Binding a DUF3828 domain-containing protein with a minibinder

A protein surface that mixes hydrophobic side chains, charged groups and exposed backbone poses a problem of balance. A partner gains by shielding the hydrophobic parts from water, but pays for every polar group it buries without a new hydrogen bond. The site considered here, on a DUF3828 domain-containing protein from Flavobacterium, is such a surface, and its partner is a 71-residue minibinder.

Target sequence: MKHSTKILVFLFLTLIGCKNTEAEKEMSNLEFEQKVFEQVFINIVDSTYTDKRIYTRIPTKAQENDPDFIAETNAIEKDTLNLIIAVDERFTDVEKLNTKKFIFKDLKELPKVENYTNWTEKYKKFIGVMSFSYITFDKTKKNGSLEVSYRCGVNCGLGYKVYLKKINGKWKVVKIEDTWIS

Starting binder sequence: PSEAVVKAVLALLQQLLRTDDTSLLHEIVATEGPIDTKVAGHSFSLDEEEAESLKRMARLMLRQHRERKAQ

All structures and outcomes below are computed predictions, and none has been measured in a laboratory. Each variant is made from the running best, initially the starting binder, and compared with it. Target residues are always identified as such, and all others belong to the binder.

The first variant combines R59->A and R68->M in helix 3, and the result is a large loss in predicted binding. R59 forms a salt bridge with target E64, and R68 with target E77. Alanine keeps no lasting contact, methionine only grazes target E77, and the binder shifts on the surface. Lost charge pairing is the likely cause, although the cost cannot be divided between the mutations.

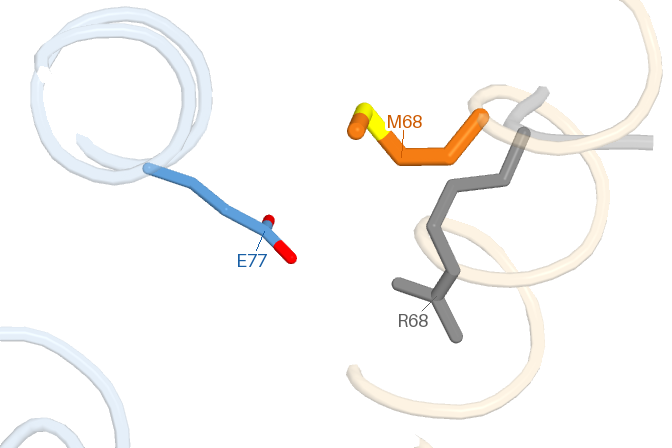
R68->M beside target E77, with the old side chain in gray, the new one in orange and the target in blue. The close-ups each come from a single predicted structure, whose polar contacts are dashed; the text counts only contacts that most of the models share.

With L10->Q and M57->A, predicted binding gets better. In helix 1, L10 lies against target Y55, C156 and L158. Glutamine still meets the tyrosine and leucine and adds a hydrogen bond to target T50, suggesting that this spot rewards a polar tip on a nonpolar stem. In helix 3, alanine gives up most of methionine's contact with target I58 and P59. Neither mutation is tested alone, and both pass into the running best.

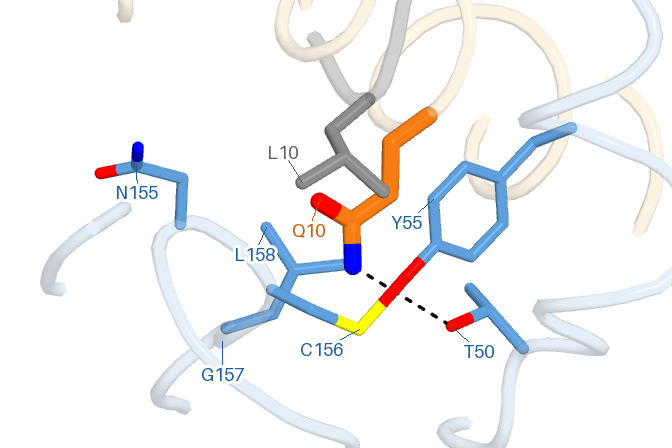
L10->Q among target T50, Y55, C156 and L158.

Given K7->E and R56->K, affinity is expected to fall sharply. K7 rests against target N155 and S182, while R56 hydrogen-bonds to the backbone of target P59 and lies along target T60, K61 and E64. The variant cannot be placed reliably, so its contacts are unknown. Either the charge reversal or the loss of arginine's broad hydrogen-bonding head could be responsible.

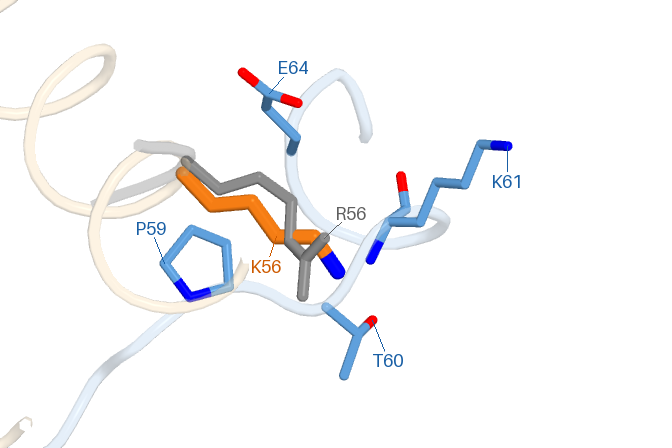
R56->K, laid onto the earlier design's pose, with target P59, T60, K61 and E64.

Once Q14->V and R56->H are introduced, the modelled interaction weakens greatly. Q14 hydrogen-bonds to the backbone of target S47, which a valine side chain cannot do, and histidine lacks the reach and dependable charge of R56. Again no trustworthy arrangement emerges, so the loss of backbone hydrogen bonds is only a plausible explanation.

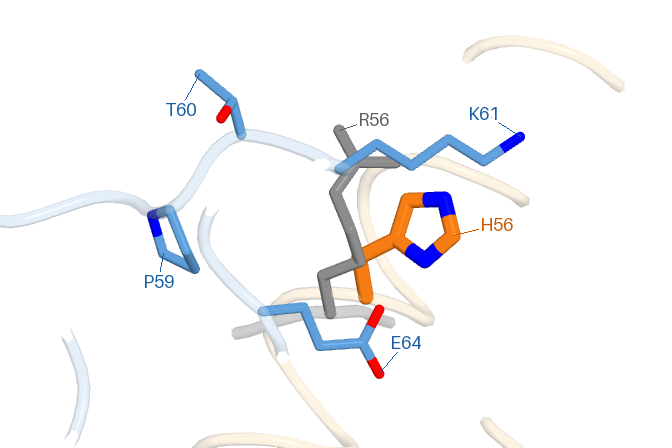
R56->H with target P59, T60, K61 and E64.

Next to the running best, the variant with V9->I and A40->S is predicted to bind worse. Isoleucine meets target Y55 and I58 as valine does, and serine, in a binder loop, adds a hydrogen bond to alanine's neighbour, target D178. However, V5 and V6 lose target I58, and L17 loses target Y49. Extra bulk at position 9 may nudge helix 1 away, though the contacts do not settle this.

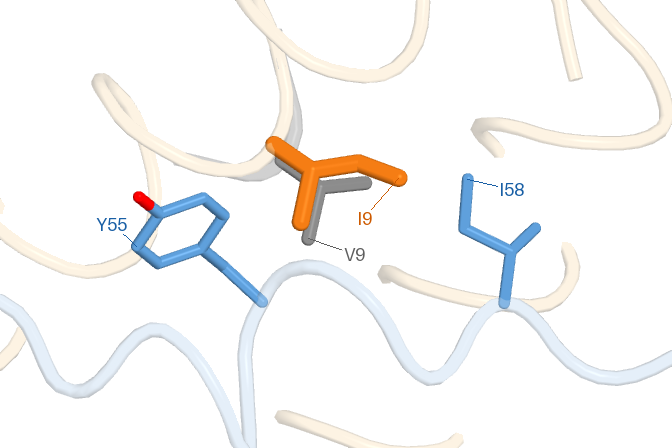
V9->I beside target Y55 and I58.

The E67->V variant, modelled with the target, appears to be a weaker binder. E67 in helix 3 hydrogen-bonds to target N74, whereas valine finds no stable partner. The binder also moves, with P1 and V5 leaving target I58 and K7 arriving there. Since this mutation comes alone, it suggests that position 67 needs a long polar side chain to reach the target helix opposite.

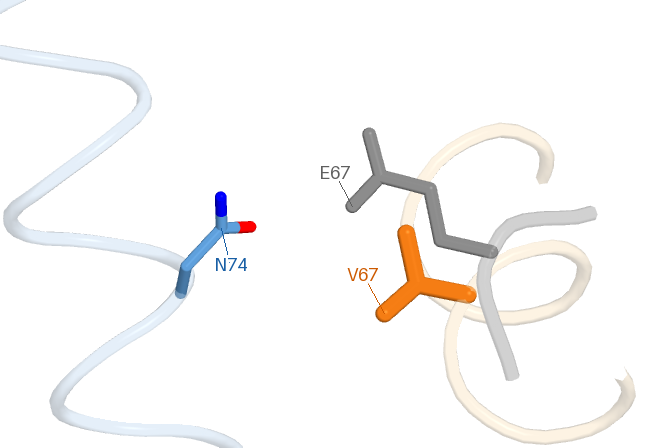
E67->V beside target N74.

For E3->Q with A11->F, the computed result is a large loss in binding. Position 3 makes only glancing contact before and after. A11 merely brushes target I181, but phenylalanine engages target T50, Y55, Y150, G157 and L158, and the binder is displaced. The ring occupies part of the surface used by Q10, so its new contacts probably come at the expense of the seating of helix 1.

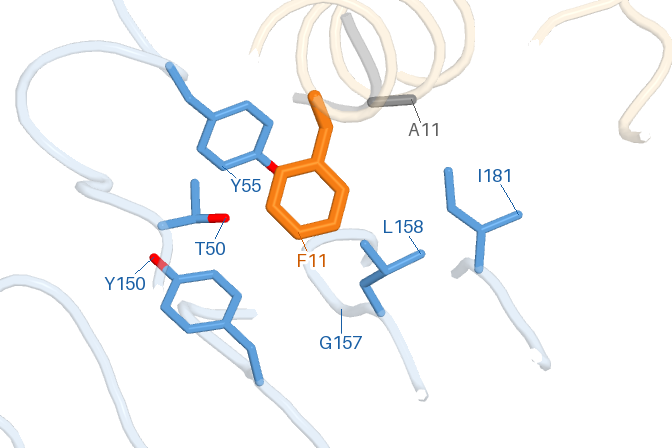
A11->F among target T50, Y55, Y150, G157, L158 and I181.

When it comes to F44->I and R56->P, predicted binding gets much worse. Position 44, in strand 2, touches target I181 with either side chain. Proline stays against the same target residues as R56 but cannot donate the hydrogen bond to the backbone of target P59, and the binder slips. That missing bond, or proline's tendency to disrupt a helix, could explain the result.

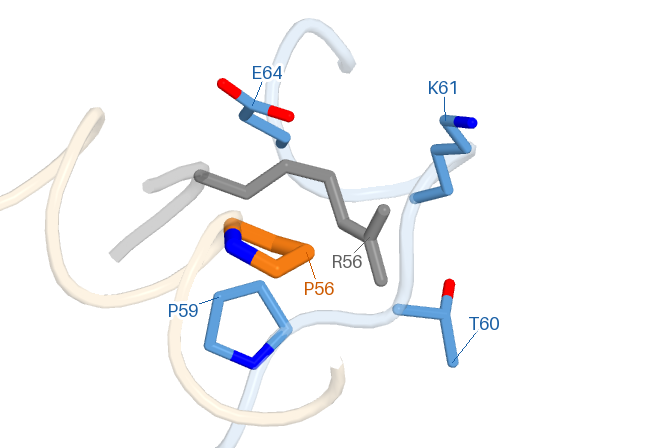
R56->P with target P59, T60, K61 and E64.

With A11->L alone, affinity is expected to increase. Where alanine scarcely reaches target I181, leucine nestles against both target L158 and I181, and K7 gains hydrogen bonds to the backbone of target N155 and G157. Leucine seems large enough to cover this hydrophobic patch without the displacement seen in the phenylalanine variant. It joins the running best.

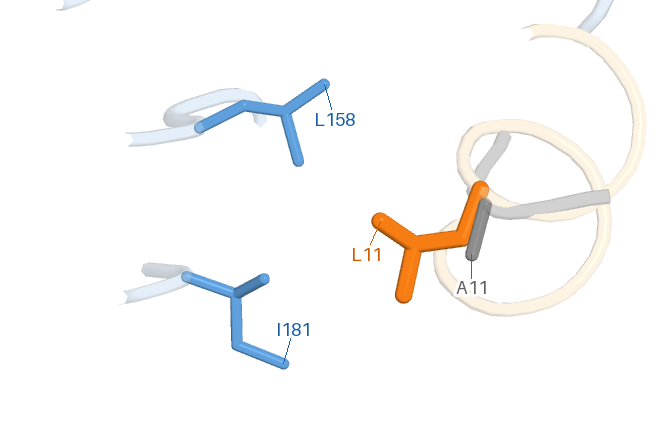
A11->L beside target L158 and I181.

Once L13->R and E67->R are in place, the modelled interaction strengthens. R13 retains leucine's contacts with target I54 and Y55 and adds a salt bridge to target E77. R67 exchanges the hydrogen bond to target N74 for packing against it, and also pairs with target E77. These attractions presumably outweigh the closeness of R67 to the positive target K78. Both mutations are carried forward, their separate contributions unknown.

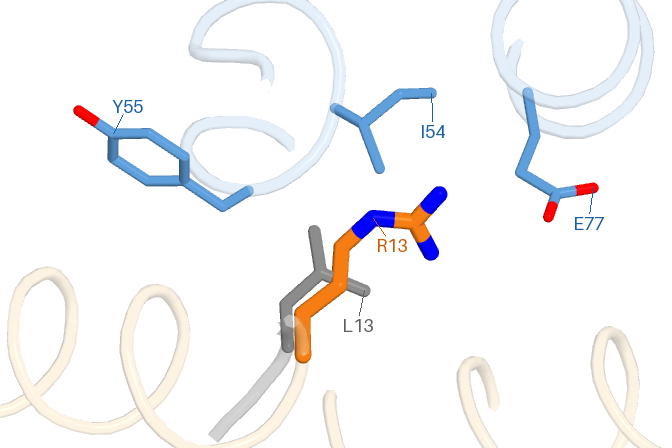
L13->R with target I54, Y55 and E77.

Against this new running best, the variant with V9->W and R13->I is predicted to bind less well. Tryptophan meets the same target Y55 and I58 as valine. Isoleucine keeps target I54 and Y55 but forfeits the salt bridge to target E77, and Q10 loses its hydrogen bond to target T50. Both the missing charge and crowding at position 9 may contribute.

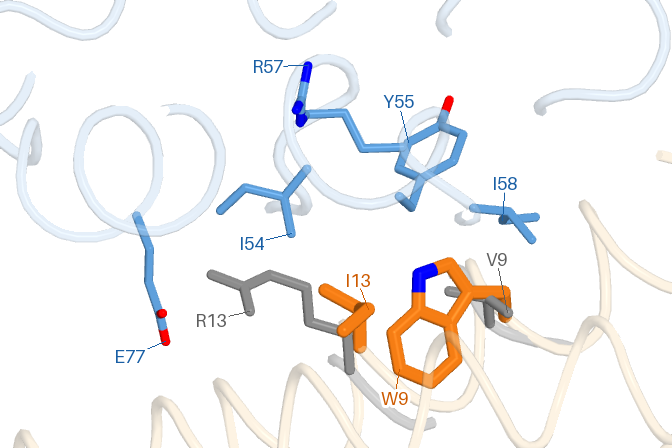
V9->W and R13->I with target I54, Y55, R57, I58 and E77.

Modelled in the complex, the variant with Q10->V and R13->F looks a far weaker binder. Valine still touches target Y55 and L158 but lacks glutamine's hydrogen bonds to target T50 and the backbone of target C156. Phenylalanine retains target I54 while losing target Y55 and the salt bridge. Hydrophobic contact alone appears to be a poor substitute for these polar links.

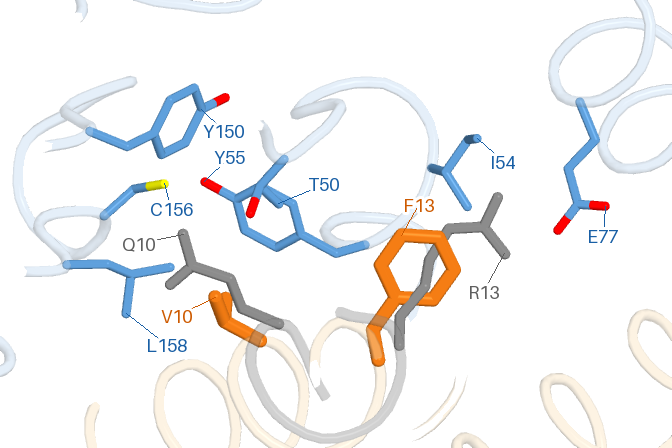
Q10->V and R13->F with target T50, I54, Y55, E77, C156 and L158.

Pairing E3->I with R18->M brings a large loss in predicted binding. Isoleucine settles against target N155, which E3 hardly reaches. Methionine preserves the contact of R18 with target I176, but loses target S47 and the salt bridge to target D178. K7 and Q10 also give up bonds to the target backbone. The missing charge pair is the likelier cause, though it is not isolated.

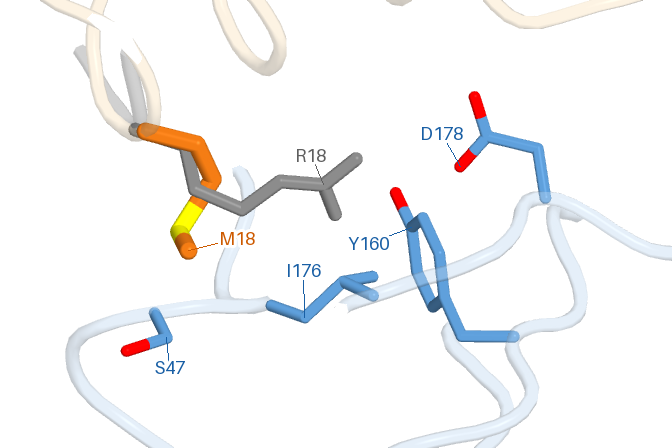
R18->M among target S47, Y160, I176 and D178.

With K7->E and A40->H, computed binding gets far worse. K7 donates hydrogen bonds to the backbone of target G157 and S182, whereas glutamate keeps only the contact with target I181. Histidine makes less contact with target D178 than alanine does, and Q10 loses its bond to target T50. Backbone oxygens suit an ammonium group better than a carboxylate, which may account for part of the loss.

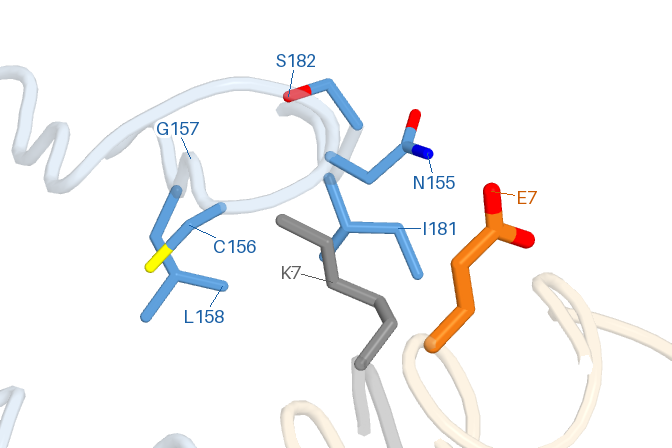
K7->E among target N155, G157, I181 and S182.

In the case of Q10->M and H42->F, affinity is expected to decrease. Methionine keeps glutamine's packing and adds target I181, but loses its hydrogen bonds. Phenylalanine, like histidine, lies against target W180 and I181, and also touches target D178. K7 loses its bonds to the target backbone as well. The wider packing apparently fails to repay the lost hydrogen bonding.

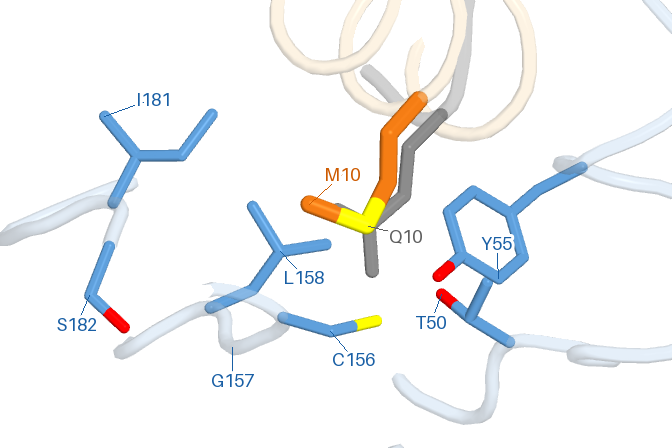
Q10->M among target T50, Y55, C156, L158 and I181.

Once K7->F and R56->H are introduced, the predicted interaction weakens severely. The mutations replace side chains that bond to the backbone of target G157 and S182 in one region and target P59 in another. No dependable placement remains from which to read new contacts, but the result fits the other variants altered at these positions.

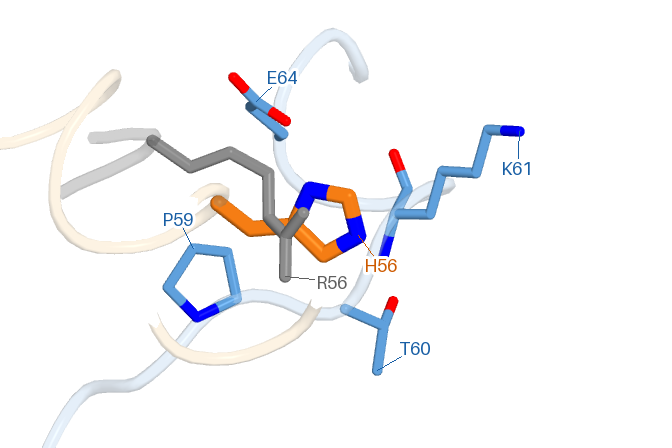
R56->H shown with target P59, T60, K61 and E64.

The best design overall carries L10->Q, A11->L, L13->R, M57->A and E67->R. It is predicted to bind far better than the starting binder, and its interface is modelled with confidence.

Final binder sequence: PSEAVVKAVQLLRQQLLRTDDTSLLHEIVATEGPIDTKVAGHSFSLDEEEAESLKRAARLMLRQHRRRKAQ

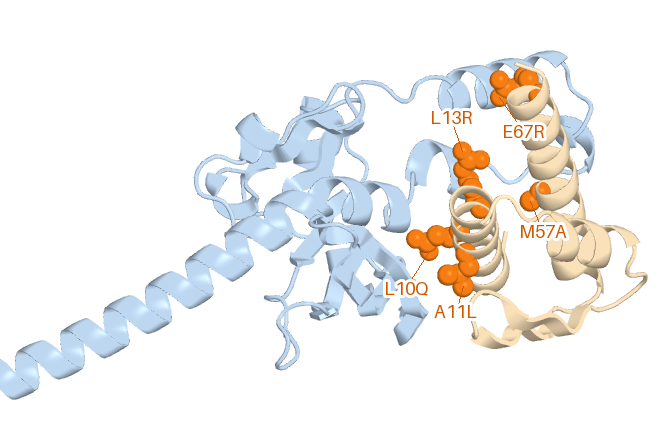
The whole final complex, with the target in pale blue, the binder in pale orange and side chains that differ from the start as orange spheres.

The predictions favor a binder whose helix 1 combines moderate hydrophobic bulk with well-placed polar groups. Valine at position 9 suits target Y55 and I58, and leucine at 11 covers target L158 and I181. Around them, the preferred residues are lysine at 7 for the target backbone, glutamine at 10 for target T50 and the backbone of target C156, and arginine at 13 and 18 for target E77 and D178 respectively. Q14 adds a bond to the backbone of target S47, and H42 in strand 2 covers target W180 and I181.

On helix 3, the predictions favor arginines: R56 for the backbone of target P59, R59 for target E64, and R67 and R68 for target E77. Every variant that replaces R56 fares far worse, even with lysine, although each also carries a second mutation. Most of these preferences rest on such pairs, and only positions 11 and 67 are tested alone.

The predictions disfavor a negative charge at position 7, added bulk at 9, an aromatic ring at 11, and the exchange of a hydrogen-bonding or salt-bridging side chain for a purely hydrophobic one. Extra packing appears to help on this target when it leaves the binder's placement and polar contacts intact.